The surface this minibinder covers on the gammaproteobacterial arginine repressor is a largely helical patch of leucine, isoleucine and methionine side chains, accompanied by loops and charged residues.

Target sequence: MTSTRKQKESLLVQAFKRLLKEQCYGSQGQLAEALASQGFEDMSQAKISRLLSKLGAVKTRNTNNEMIYILPDELAVPKSKQSIESVVLSVKHNQMQIILKTGIGAAPLISRMLDSMGESAGILGTLAGDDTIFIAPVDVDNIEEITVSIRNLLAVKDEQ

Starting binder, 85 residues: SGRELVEALEELLAETGLAEDVQLILQAMIFQMIRTAESAADARRRYRNFREVMRKFFVEEGADLDQLDRIFERGLAKHIELEAQ

Modelled complex:
């Protein structure tokens, strides 16, 4: 896949995600029309269906009892007023790897933040899922100190 | 209450124009720094350390560090006001 083609596909996916976040589209025809208005013309129903499936979009009822397409992470609301006190839930290690747990959807951004700290902060690198980050320490002999440093930096509540 | 502080931080961070996921994480981290600190001085120490360690990240996100400093201080002031009630 060429760089230009990959860039165009990324822009399409990003535009499609923005439409789904508006939470007002209940049909693939509506999604196709909205994409066309943004310059992504000739979107077949098959293409829209594949994008929905690729992104794991689901159809649900909104507060007006209308069926709409949404992204899965919109079902998990990490900003619930009942549970918004911390995004980083825990930082632990097994003497080899450091595991950081987050609220749903927060791990990729926190992983980028940790990577920006660099090796001087004791972090060799990170790998993020949806709610879990594997952190490779630069020195396993100092893994406890590194783990505590990360907890303090990210203002994590008491260790669990 | 902690809900009032969270709401204040949300409003302040919305003015930054930062990506929504960055706003959420900053709100949660600033909230925790303020709520878990032993004193205002402790909260400021934690925030300054966080800002400096994350400086590269904030520059890459296009953040205005002076604006972030003001948001932290207004959040801290709000927390102190709420604790006085």
């Amino acid at each position: 896949m060429t760089s230009t083609r990959k860039q165009k596909e990324s822009l399409l996916v990003q535009a499609f995600k923005r439409l789904l976040k508006e939470q007002c589209y209940g049909s693939q025809g509506q999604l196709a029309e909205a994409l066309a208005s943004q310059g992504f013309e000739d979107m077949s129903q098959a293409k829209i269906s594949r994008l929905l499936s690729k992104l794991g979009a689901v159809k649900t009822r909104n507060t007006n009892n209308e069926m709409i397409y949404i992204l899965p992470d919109e079902l998990a609301v990490p900003k619930s007023k009942q549970s918004i006190e911390s995004v980083v839930l825990s930082v632990k290690h097994n003497q080899m790897q450091i595991i950081l747990k987050t609220g749903i959807g927060a791990a990729p951004l926190i992983s980028r933040m940790l990577d920006s700290m660099g090796e001087s902060a004791g972090i060799l690198g990170t790998l993020a899922g949806d709610d879990t980050i594997f952190i490779a320490p630069v020195d396993v002999d100092n893994i406890e100190e590194i783990t505590v440093s990360i907890r303090n930096l990210l203002a994590v509540k008491d260790e669990q | 209450s902690g809900r009032e502080l969270v709401e204040a931080l949300e409003e302040l961070l919305a003015e930054t124009g930062l990506a929504e996921d960055v706003q959420l994480i900053l709100q949660a981290m600033i909230f925790q720094m303020i709520r878990t600190a032993e004193s205002a001085a402790d909260a400021r120490r934690r925030y300054r350390n966080f800002r400096e360690v994350m400086r590269k990240f904030f520059v890459e996100e296009g953040a205005d560090l002076d604006q972030l400093d003001r948001i932290f201080e207004r959040g801290l002031a709000k927390h102190i006001e709420l604790e006085a009630q």

All structures and binding effects here are computed, and however reasonable they look, none has been measured. Each design makes substitutions in the parent, the best binder so far, and is compared with it.

## Design 1: position 24

Binder Leu24 only grazes target Pro78 and Val87. What does Leu24 to Thr do?

Result: Predicted binding is about the same, and the parent stays. The pose shifts and Thr24 makes no steady contact, suggesting that the leucine contributes little.

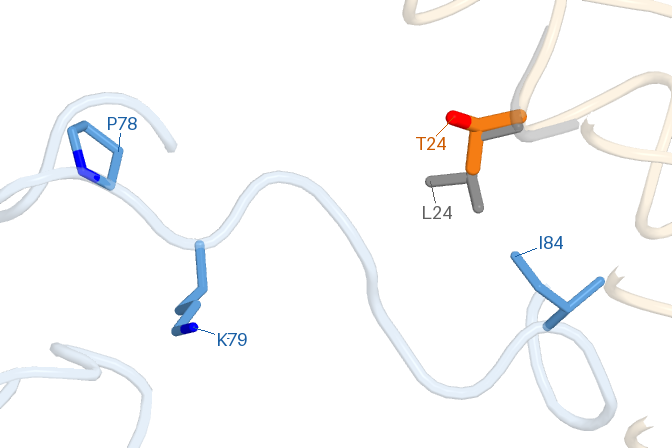
Leu24 to Thr near target Pro78, Lys79 and Ile84, with the old side chain gray, the new one orange and target residues blue. Only one of the repeated predictions is pictured each time, with dashes for its possible hydrogen bonds; the text counts only contacts that most of the models share.

## Design 2: positions 29, 31 and 57

Binder Met29 rests on target Met113 and Leu154, Phe31 on Glu85, and Phe57 on Leu109 and Met113. How do Met29 to Arg, Phe31 to Pro and Phe57 to Tyr fare?

Result: Predicted binding is weaker, and no reliable pose emerges. Proline may disrupt the second helix, or arginine may suit its nonpolar surroundings poorly.

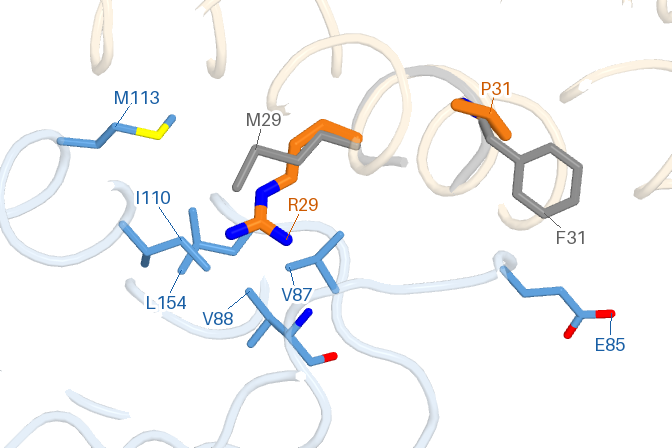
Met29 to Arg and Phe31 to Pro, overlaid on the parent's pose near target Glu85, Met113 and Leu154.

## Design 3: position 25

Binder Ile25 sits against target Val87, Leu109, Ile110 and Met113. Does Ile25 to Val, one carbon smaller, matter?

Result: Predicted binding is stronger, making this the new parent. Val25 keeps every partner except Ile110. It may fit more easily, though the contacts alone do not explain the gain.

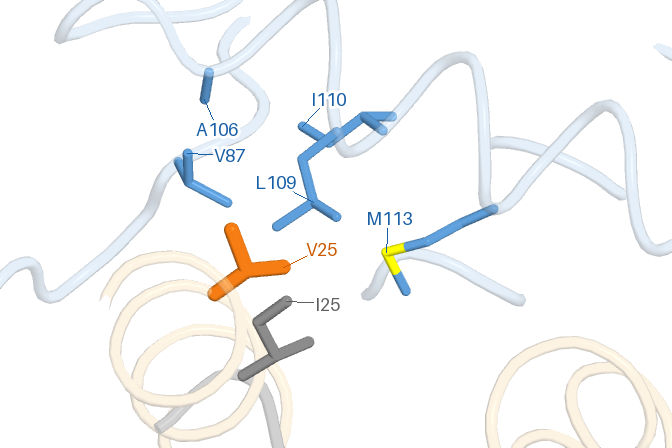
Ile25 to Val among target Val87, Leu109, Ile110 and Met113.

## Design 4: positions 21 and 31

Binder Asp21 touches target Leu109, while Phe31 touches Glu85. What follows from Asp21 to Phe with Phe31 to Thr?

Result: Binding is predicted to be far weaker, with no dependable pose to explain why. Either substitution could be responsible.

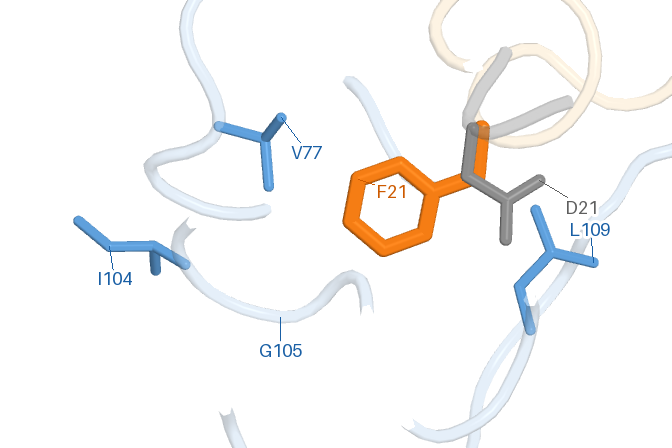
Asp21 to Phe near target Val77, Ile104 and Leu109.

## Design 5: positions 27 and 61

Binder Gln27 brushes target Ser83 and Ile84, and Glu61 forms a salt bridge with target Arg112. What about Gln27 to Thr and Glu61 to Ala?

Result: Predicted binding is much weaker, and the binder's placement is uncertain. Alanine cannot form the salt bridge, a likely cause, although Thr27 may contribute.

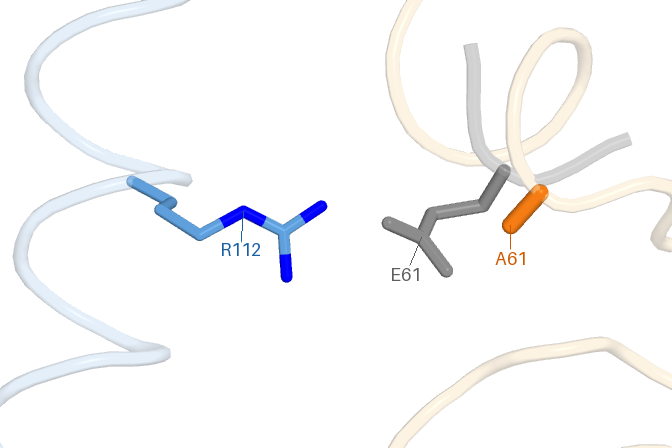
Glu61 to Ala, overlaid on the parent's pose beside target Arg112.

## Design 6: positions 24, 53 and 54

Binder Leu24 now grazes target Ile84. In the binder's third helix, Val53 and Met54 both meet target Met117 and Leu153, and Met54 also reaches Met113. How do Leu24 to His, Val53 to Ala and Met54 to Phe combine?

Result: Far stronger predicted binding makes this the parent. Phe54 lies against target Met113, Leu114, Met117 and Leu154, Ala53 retains Leu153, and His24 skims Val87. The pose shifts, shedding some second-helix contacts. The ring plausibly fills the nonpolar patch while alanine makes room, but no substitution is tested alone.

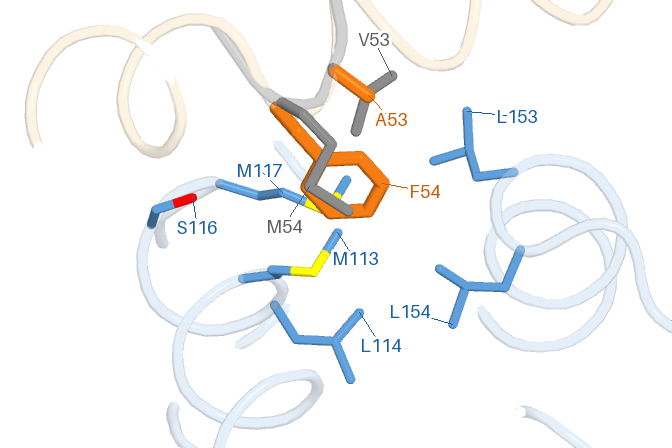
Met54 to Phe and Val53 to Ala near target Met113, Met117 and Leu153, with the old binder overlaid on the new pose.

## Design 7: positions 2, 22 and 57

Binder Gly2 has no steady partner, Val22 touches target Leu109, and Phe57 covers Leu109, Arg112 and Met113. What happens with Gly2 to Glu, Val22 to Ile and Phe57 to Ile?

Result: The prediction is far weaker binding. In a shifted pose, Ile22 still meets target Leu109, but Ile57 keeps only Met113. Losing the broad ring may be the main cost.

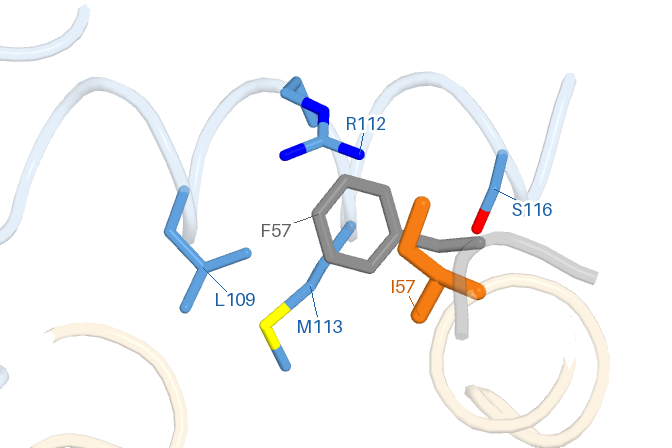
Phe57 to Ile beside target Leu109, Arg112 and Met113.

## Design 8: positions 21, 28 and 32

Binder Asp21 contacts target Leu109, Ala28 contacts Val87, and Gln32 lightly touches Glu85, Ser86, Ala155 and Lys157. What do Asp21 to Trp, Ala28 to Tyr and Gln32 to Val bring?

Result: Predicted binding is much weaker. Two bulky rings might crowd the interface, but there is no trustworthy pose to check.

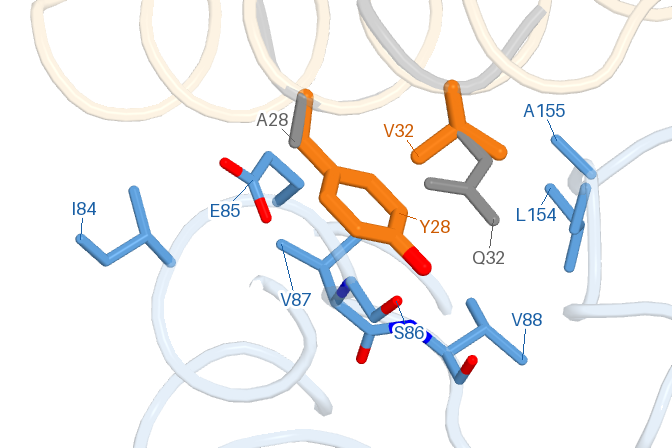
Ala28 to Tyr and Gln32 to Val, overlaid on the parent's pose near target Glu85, Val87 and Ala155.

## Design 9: positions 35 and 57

Binder Arg35 lacks a steady contact, whereas Phe57 spans target Leu109, Arg112 and Met113. How does Arg35 to Trp with Phe57 to Leu compare?

Result: Weaker binding is predicted. The pose moves, Trp35 finds no lasting partner, and binder positions 57 and 21 both lose target Leu109. Again, a smaller side chain seems a poor replacement for the ring.

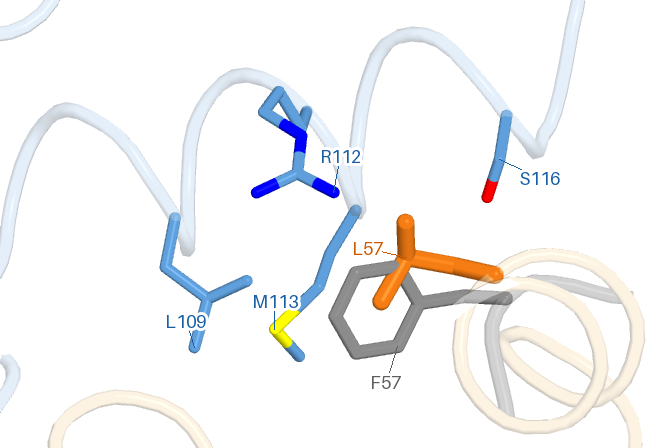
Phe57 to Leu beside target Leu109, Arg112 and Met113.

## Design 10: position 54

Binder Phe54 nestles among target Met113, Leu114, Met117 and Leu154. What is the effect of Phe54 to Trp?

Result: Predicted binding is far weaker. Trp54 keeps those partners and adds packing and a backbone hydrogen bond with target Leu153. However, binder Val25 and Phe50 lose target Met113, and Ala53 loses Leu153. The larger ring probably props its neighbours away from the surface.

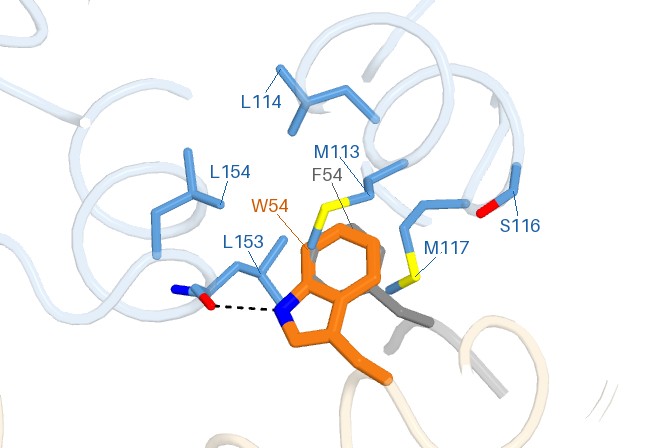
Phe54 to Trp among target Met113, Leu114, Met117, Leu153 and Leu154.

## Design 11: position 28

Binder Ala28 lies on target Val87. Does Ala28 to Gln change anything?

Result: Predicted binding holds about level, so the parent remains. Gln28 still meets Val87, and a shift in pose may accommodate its length.

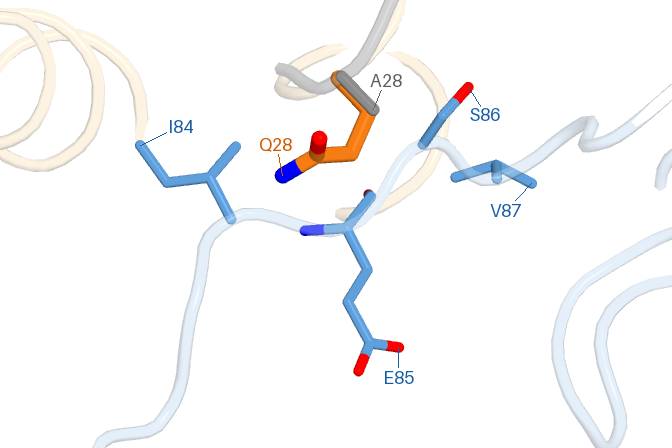
Ala28 to Gln beside target Ile84 through Val87.

## Design 12: positions 3, 46 and 61

Binder Arg3 and Arg46 have no steady partners, while Glu61 pairs with target Arg112. What comes of Arg3 to Asp, Arg46 to Lys and Glu61 to Lys?

Result: Binding is predicted to be weaker. Asp3 grazes target Lys81, Lys46 remains unengaged, and Lys61 puts a positive charge near Arg112. Trading attraction for repulsion is the likely cause.

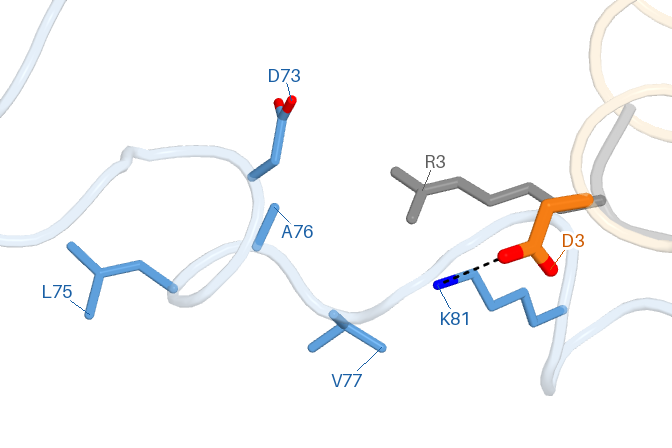
Arg3 to Asp near target Asp73, Val77 and Lys81.

## Design 13: positions 31, 32 and 56

Binder Phe31 rests on target Glu85, Gln32 skims the nearby loops, and Lys56 brushes target Ser116. Where do Phe31 to Tyr, Gln32 to Asn and Lys56 to Arg lead?

Result: Predicted binding is essentially unchanged, and the parent is kept. Tyr31 has no steady contact, and Asn32 and Arg56 touch the target only lightly, suggesting that little rides on the original contacts.

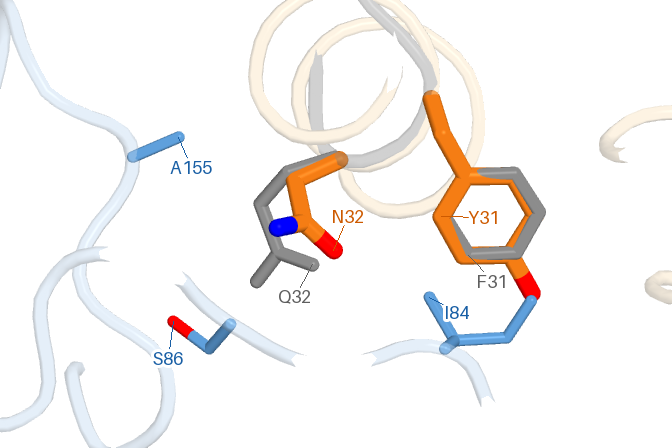
Gln32 to Asn and Phe31 to Tyr near target Ile84, Ser86 and Ala155, with the old binder overlaid on the new pose.

## Design 14: positions 29 and 32

Binder Met29 contacts target Val87 and Leu154, and Gln32 grazes Glu85, Ser86, Ala155 and Lys157. How about Met29 to Ile and Gln32 to Arg?

Result: Predicted binding is far stronger, and both substitutions enter the parent. Ile29 retains target Leu154, while Arg32 rests on Ala155 and hydrogen bonds to the backbone of Glu85 and Val88. The pose shifts, bringing binder His24 and Gln27 onto target Ile84. Arginine's reach and hydrogen bond donors may anchor the loops, though Ile29 could share the credit.

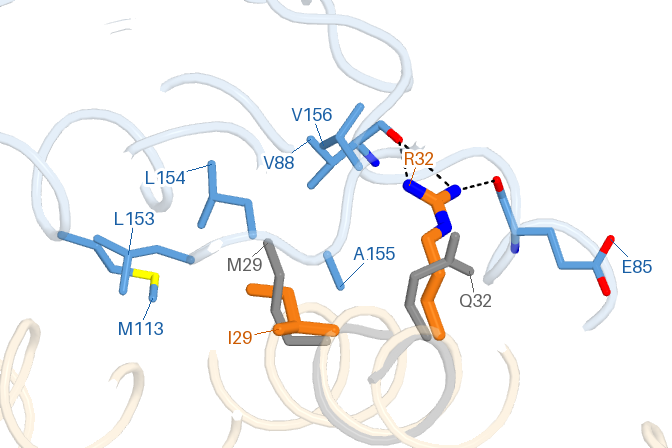
Gln32 to Arg and Met29 to Ile near target Glu85, Val88, Leu154 and Ala155, with the old binder overlaid on the new pose.

## Design 15: position 58

Binder Phe58 makes no steady target contact. What does Phe58 to Leu do?

Result: Predicted binding stays much the same, and the substitution is not kept. Leu58 also lacks a lasting partner, which probably explains the tolerance.

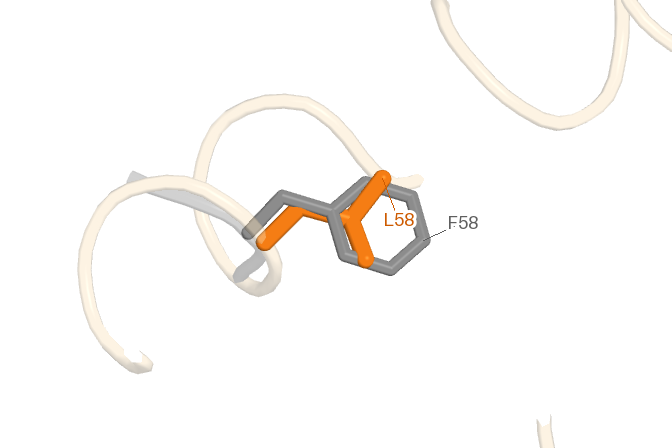
Phe58 to Leu, with the old binder overlaid on the new pose.

## What the target favors

The best overall is design 14, with far stronger predicted binding than the start. It carries His24, Val25, Ile29, Arg32, Ala53 and Phe54.

Final sequence: SGRELVEALEELLAETGLAEDVQHVLQAIIFRMIRTAESAADARRRYRNFREAFRKFFVEEGADLDQLDRIFERGLAKHIELEAQ

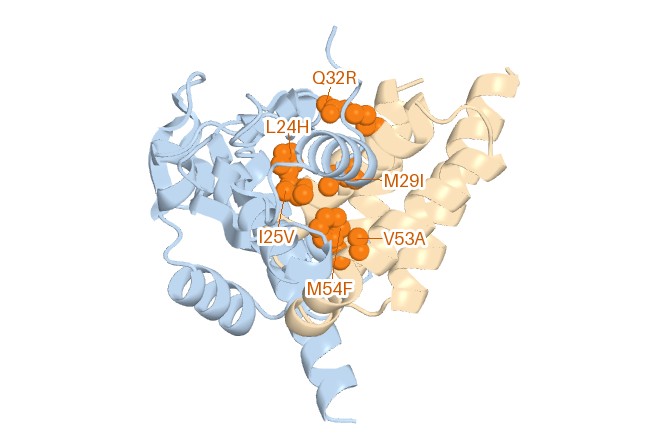
The final complex, with the target pale blue, the binder pale orange and side chains that differ from the start as orange spheres.

The predictions favor closely fitted nonpolar side chains on the binder's second and third helices: Val25 against target Leu109 and Ile110, Phe54 in the patch around Met113 and Met117, and Phe57 across Leu109, Arg112 and Met113. Binder Ala53 and Ile29 meet target Leu153 and Leu154, respectively. Around this core, they favor arginine at binder position 32 for the target's loop backbone and glutamate at 61 opposite target Arg112.

They disfavor tryptophan at 54. More tentatively, since these substitutions come in groups, they also argue against smaller aliphatic residues at 57, losing the negative charge at 61, large rings at 21 and proline within the second helix. Size deserves particular care: at 25 and 54, single substitutions favor the smaller side chain even though the larger one touches more of the target.